User: The target is a Toprim domain-containing protein from a Nitrososphaeria archaeon.

Target sequence: MVPGRRPSAAREEVLEELERFVRILNESGAVVVVEGESDRRALVESGVSVRVLTLAEFEREVEDMPGQEVELLTDLDRQGEEHFRRLVGRYGGVVRFTTQARDYLRSTTSYRMGMRSVYELLLFYRRNAL

Starting minibinder: GMTEKEKEKRVREIFDEKLAEVRKSKPELTKGELIAEVRVETIIQALDEGIDYEIIAKVLKKASEEVKKQ

Predicted complex (target, then binder):
Amino acid sequence: MVPGRRPSAAREEVLEELERFVRILNESGAVVVVEGESDRRALVESGVSVRVLTLAEFEREVEDMPGQEVELLTDLDRQGEEHFRRLVGRYGGVVRFTTQARDYLRSTTSYRMGMRSVYELLLFYRRNAL
Amino acid sequence: GMTEKEKEKRVREIFDEKLAEVRKSKPELTKGELIAEVRVETIIQALDEGIDYEIIAKVLKKASEEVKKQ
Repeated sequence: MVPGRRPSAAREEVLEELERFVRILNESGAVVVVEGESDRRALVESGVSVRVLTLAEFEREVEDMPGQEVELLTDLDRQGEEHFRRLVGRYGGVVRFTTQARDYLRSTTSYRMGMRSVYELLLFYRRNAL
Repeated sequence: GMTEKEKEKRVREIFDEKLAEVRKSKPELTKGELIAEVRVETIIQALDEGIDYEIIAKVLKKASEEVKKQ
């Protein structure tokens, strides 16, 4: 990205998508669960202020979280969708999974372009901010 | 302008160039992080060059799978 370059109309729409995604998470009241540490860093750097756990942390702690609302952000590719279904099946009796942010990602520009990794989606938005 | 085939070739050229650049400048990245970085850099440059996102996504799916297999 060239420093000082004004964003195009497409880039402004992309930035608004990031802001909305982050707002959905921050206003959700849910604990966010991501696949790995790079995903967590990307969310925090993007302005997510609610608690974020990696999947490994979640699996260690889930039995101590009965009734907790959880937004599970596995990747949106075929394997990530299968993983999502398995985790919901396994832990849906303990925590309450929410999908508002995950569903929103499917309507975004980066998703339409074929990006399916949460890390990749966030990196795209951060690099298109200017 | 460019034909669709020429656009696909251009996207692949950008991908290969970015792959080489990121491997050199960020050798500490995991394979997944490397692929994500290269895909994102490719998308940004290809969009700036006016290449349709459908073409970009098609090329990147194939190119990314090839890197995953290495």

All structures and outcomes here are predictions, so experiments might show otherwise.

Is binding diminished with phenylalanine in place of the binder's Glu41?

Expert: No, predicted binding is about the same. Glu41, on helix 2, forms a salt bridge with target Arg127, while phenylalanine finds no lasting partner, so the bridge seems dispensable here. The starting design remains the parent, the best so far.

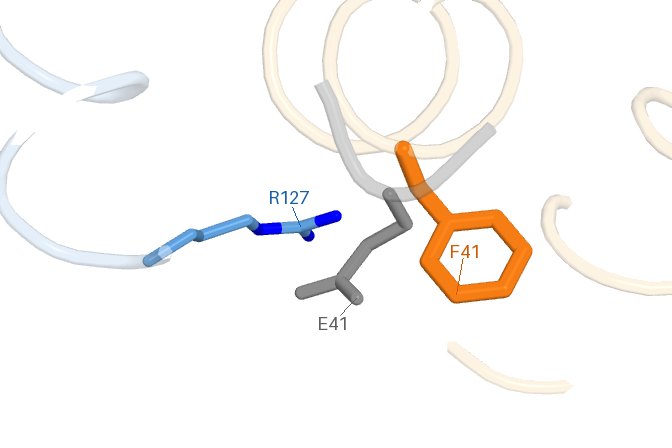
Phenylalanine (orange) in place of Glu41 (gray), with target Arg127 (blue). Throughout, dashed lines are the polar contacts of just the one model drawn; the text goes by what most predictions agree on, which may be fewer bonds.

User: Is binding preserved, improved or reduced with threonine in place of Ile44?

Expert: Improved, in the prediction. Isoleucine rests against target Arg127, whereas threonine meets target Arg11 and hydrogen-bonds to Asn128, suggesting that a hydroxyl suits this polar spot. Binder Leu47 and Asp48 also gain hydrogen bonds to target Ser8. This candidate becomes the parent.

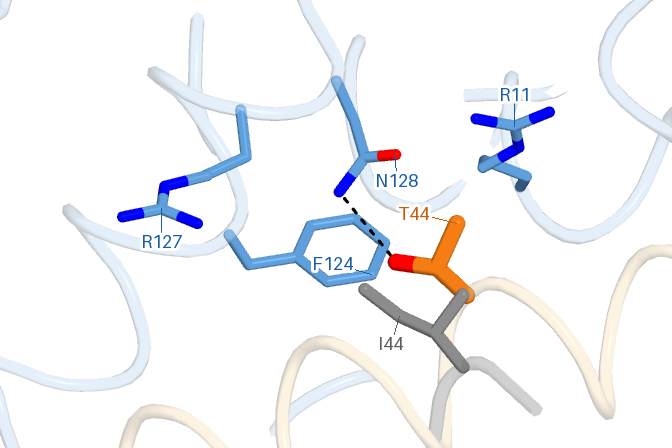
Threonine in place of Ile44, with target Arg11, Arg127 and Asn128.

User: Characterise the outcome of proline, lysine, phenylalanine and arginine in place of Ala36, Leu47, Tyr53 and Glu54, respectively.

Expert: Predicted binding is greatly impaired. In the parent, Ala36 touches target Tyr119 and Glu120, while Leu47 and Tyr53 share target Met113. The candidate cannot be placed reliably, and no single change can be blamed.

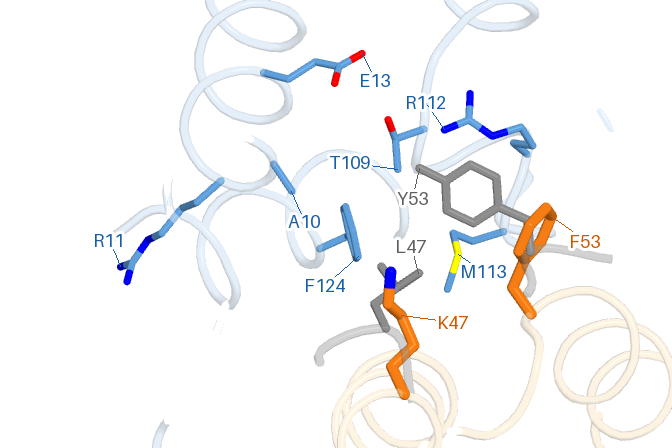
Lysine and phenylalanine in place of Leu47 and Tyr53, with target Arg11 and Met113.

User: Do leucine, phenylalanine, arginine and tryptophan in place of Ala36, Leu47, Asp48 and Tyr53 make a stronger or weaker binder than the parent?

Expert: A much weaker one, as modelled, with no dependable bound arrangement. Reversing Asp48's charge could turn its salt bridge with target Arg11 into repulsion, but that change is not isolated.

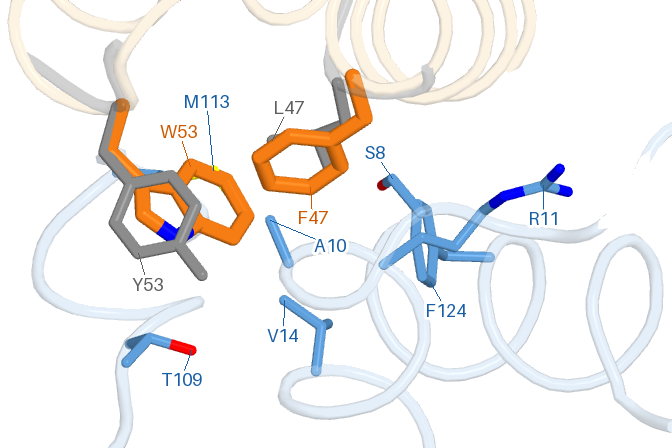
Phenylalanine and tryptophan in place of Leu47 and Tyr53, overlaid on the parent's pose, with target Arg11 and Met113.

User: Is binding diminished with phenylalanine, aspartate, alanine and lysine in place of Val40, Thr44, Leu47 and Tyr53?

Expert: Yes, predicted binding falls sharply. Val40 normally nestles against target Glu120, Leu123 and Phe124, where a ring might not fit. With four changes and an uncertain structure, the cause stays open.

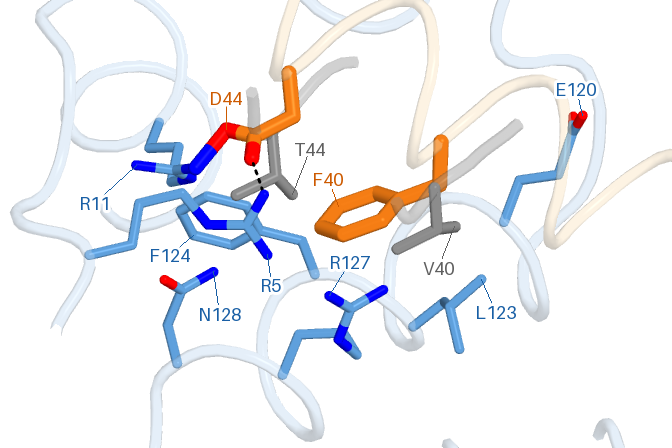
Phenylalanine and aspartate in place of Val40 and Thr44, with target Leu123, Phe124 and Asn128.

User: Is binding preserved, improved or reduced with serine in place of Tyr53?

Expert: Roughly preserved, by prediction. This helix 3 tyrosine touches target Ala10, Thr109 and Met113 and hydrogen-bonds to Glu13. Serine keeps only Met113, so the ring apparently adds little. The parent retains tyrosine.

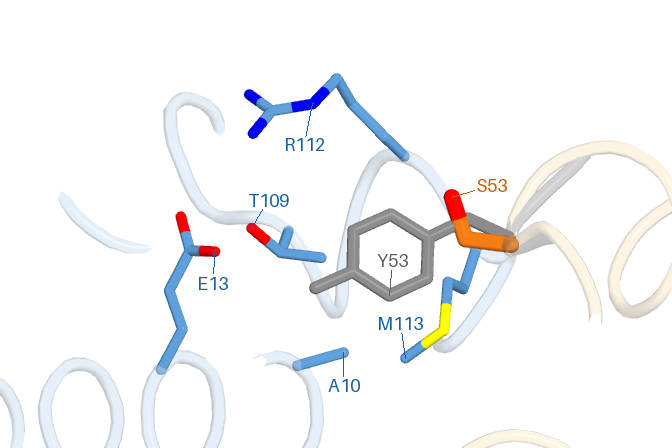
Serine in place of Tyr53, with target Ala10, Glu13 and Met113.

User: Characterise the outcome of tryptophan in place of Ile43.

Expert: Predicted binding is greatly improved. Isoleucine touches target Met113, Met115 and Phe124, and tryptophan keeps Met113 and Phe124. The binder shifts, bringing its Val40 and Glu41 against target Arg127 and its Leu47 against target Phe124. The broad ring probably covers this hydrophobic patch better. This is the new parent.

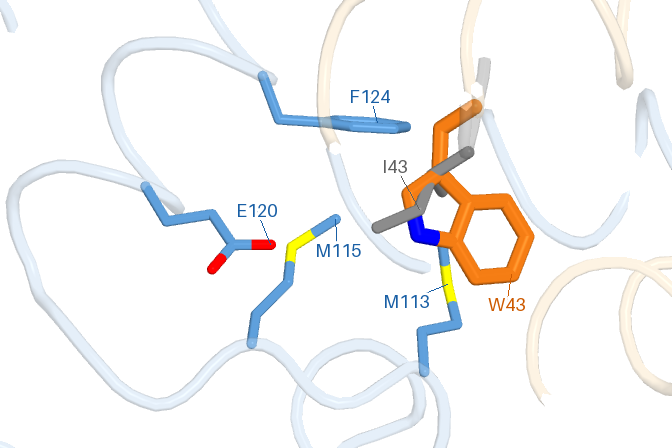
Tryptophan in place of Ile43, with target Met113, Met115 and Phe124.

User: Does aspartate in place of Glu41 make a stronger or weaker binder?

Expert: A much weaker one, as computed. The shorter acid keeps the salt bridge to target Arg127, but both it and binder Val40 stop packing against that arginine. Lost packing may matter, although the starting design tolerates losing this position's contacts.

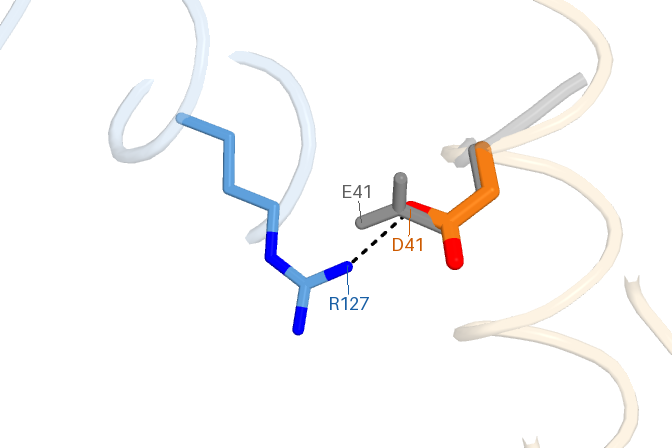
Aspartate in place of Glu41, with target Arg127.

User: Is binding diminished with alanine in place of Thr44?

Expert: Yes, severely, in the prediction. Threonine lies against target Arg127 and Asn128, hydrogen-bonding to the latter. Alanine, lacking a hydroxyl, only grazes Arg127, and binder Leu47 loses target Phe124.

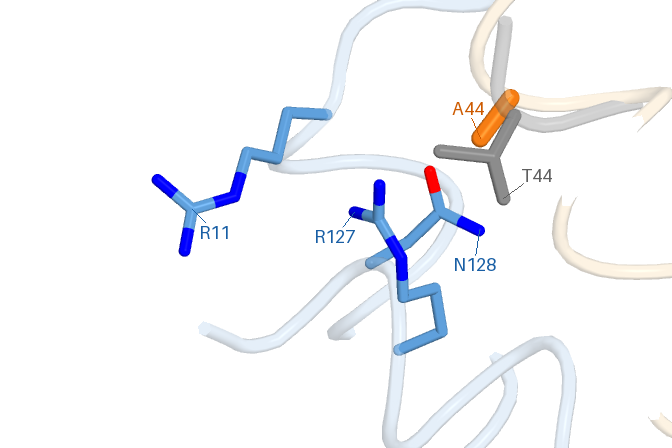
Alanine in place of Thr44, with target Arg127 and Asn128.

User: Is binding preserved, improved or reduced with isoleucine, tyrosine, alanine and methionine in place of Val22, Glu37, Val40 and Leu47?

Expert: Improved, as modelled. Position 22, on helix 1, has no stable target contact either way. Tyr37 keeps target Leu123 but loses the hydrogen bond to Tyr119. Ala40 keeps target Leu123 and Phe124 but loses Arg127. Met47, like leucine, touches target Pro7, Arg11 and Phe124. These contacts do not explain the gain, and all four changes pass together into the new parent.

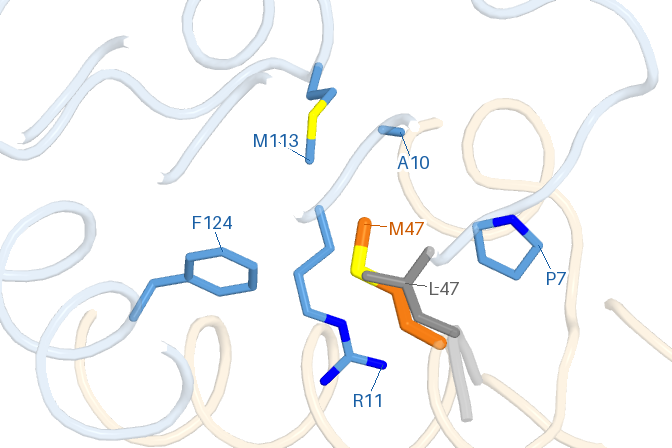
Methionine in place of Leu47, with target Pro7, Arg11 and Phe124.

User: Characterise the outcome of aspartate in place of Glu41 in this parent.

Expert: Predicted binding is impaired. Aspartate keeps the salt bridge to target Arg127 and even adds packing there, so lost packing on Arg127 cannot explain both aspartate results. Elsewhere, binder Met47 and Tyr53 lose target Pro7 and Met1, respectively.

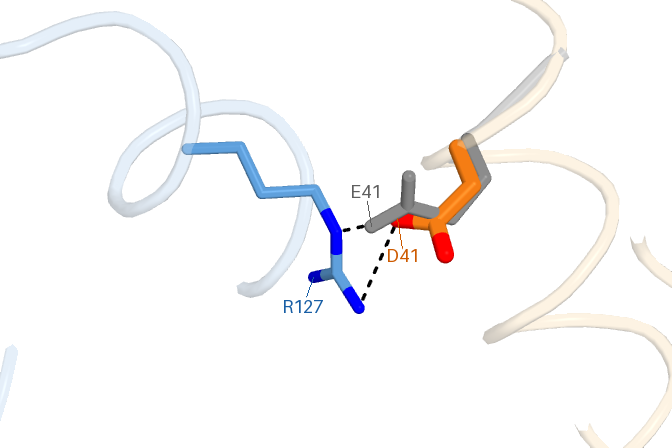
Aspartate in place of Glu41, with target Arg127.

User: Does alanine in place of Thr44 now make a stronger or weaker binder?

Expert: A much weaker one, by prediction. Alanine touches target Phe124 and Arg127 but loses the hydrogen bond to Asn128. The binder shifts, and its Arg39 loses a hydrogen bond to the backbone of target Gly114.

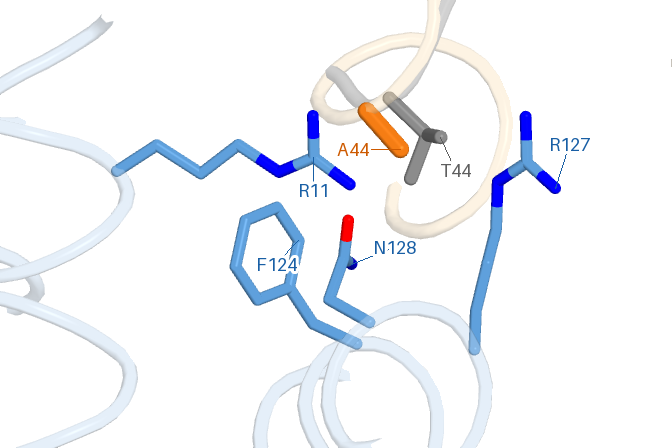
Alanine in place of Thr44, with target Phe124, Arg127 and Asn128.

User: Is binding diminished with valine in place of Ala36?

Expert: Yes, computed binding drops steeply, and no reliable placement emerges. Alanine sits against target Tyr119 and Glu120, perhaps too snugly for anything larger. That would also fit the candidates carrying proline or leucine here.

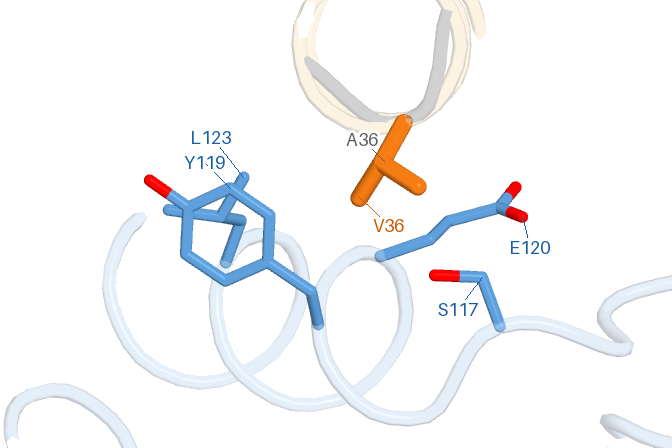
Valine in place of Ala36, overlaid on the parent's pose, with target Tyr119 and Glu120.

User: Is binding preserved, improved or reduced with methionine in place of Arg39?

Expert: Greatly reduced, as predicted, leaving the bound structure uncertain. Arginine forms a salt bridge with target Glu120 and hydrogen-bonds to the Gly114 backbone. Uncharged methionine can replace neither interaction, suggesting that arginine is an anchor.

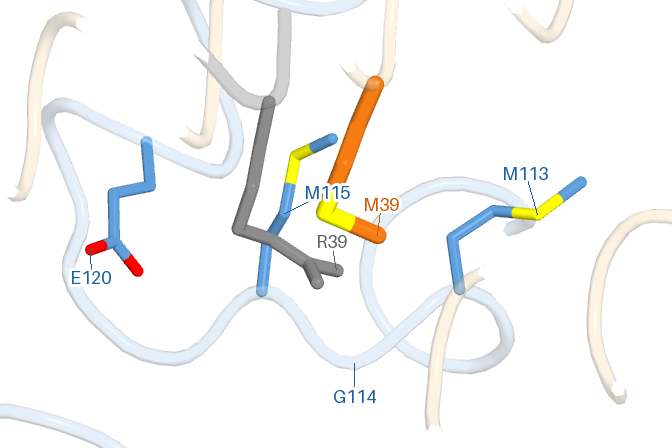
Methionine in place of Arg39, with target Gly114 and Glu120.

User: Characterise the outcome of valine in place of Thr44.

Expert: Modelled binding is badly impaired. Valine keeps target Arg127 and adds Phe124, but loses the hydrogen bond to Asn128. Because valine has nearly threonine's shape, this points to the hydroxyl as the important feature.

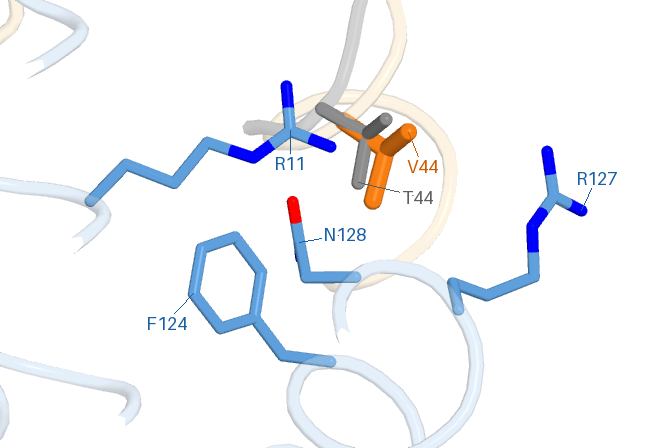
Valine in place of Thr44, with target Phe124, Arg127 and Asn128.

User: Does tyrosine in place of Thr44 make a stronger or weaker binder?

Expert: A weaker one, by prediction. Tyrosine touches target Arg11, Phe124 and Arg127 and makes a backbone hydrogen bond with Arg11. These may partly offset losing the bond to target Asn128 and the one from binder Arg39 to target Gly114.

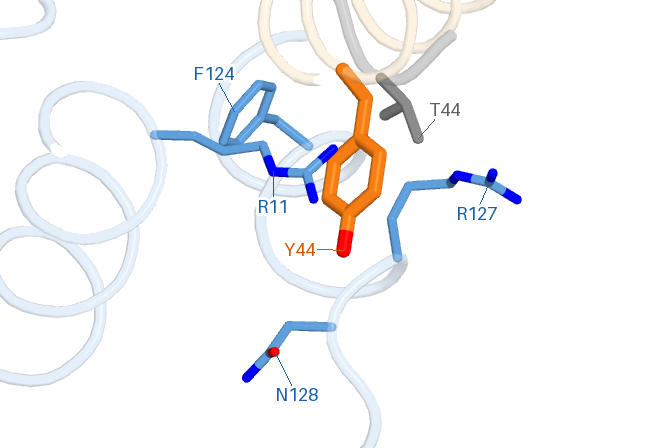
Tyrosine in place of Thr44, with target Arg11, Phe124, Arg127 and Asn128.

User: Which design is best overall, and what does this target want?

Expert: The best carries Ile22, Tyr37, Ala40, Trp43, Thr44 and Met47, and is predicted to bind far better than the start.

Its sequence: GMTEKEKEKRVREIFDEKLAEIRKSKPELTKGELIAYVRAETWTQAMDEGIDYEIIAKVLKKASEEVKKQ

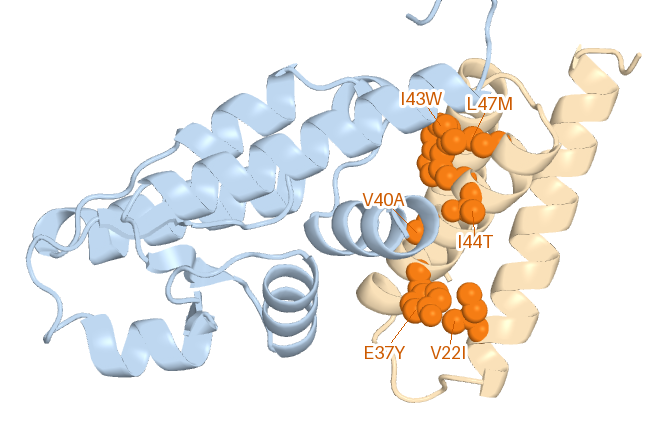
The final complex, with the target pale blue, the binder pale orange and side chains that differ from the start as orange spheres.

The predictions favor an interface carried by binder helix 2. They favor a large aromatic at 43 against target Met113, Met115 and Phe124, threonine at 44 for target Asn128, arginine at 39 for target Glu120 and Gly114, and a small alanine at 36 beside target Tyr119. Binder Tyr37, Ala40 and Met47 add packing, and Asp48 pairs with target Arg11, though none is tested alone. Binder position 53 appears more forgiving.

Avoid enlarging Ala36, removing Arg39's charged group, shortening Glu41 to aspartate, or making position 44 nonpolar or bulky.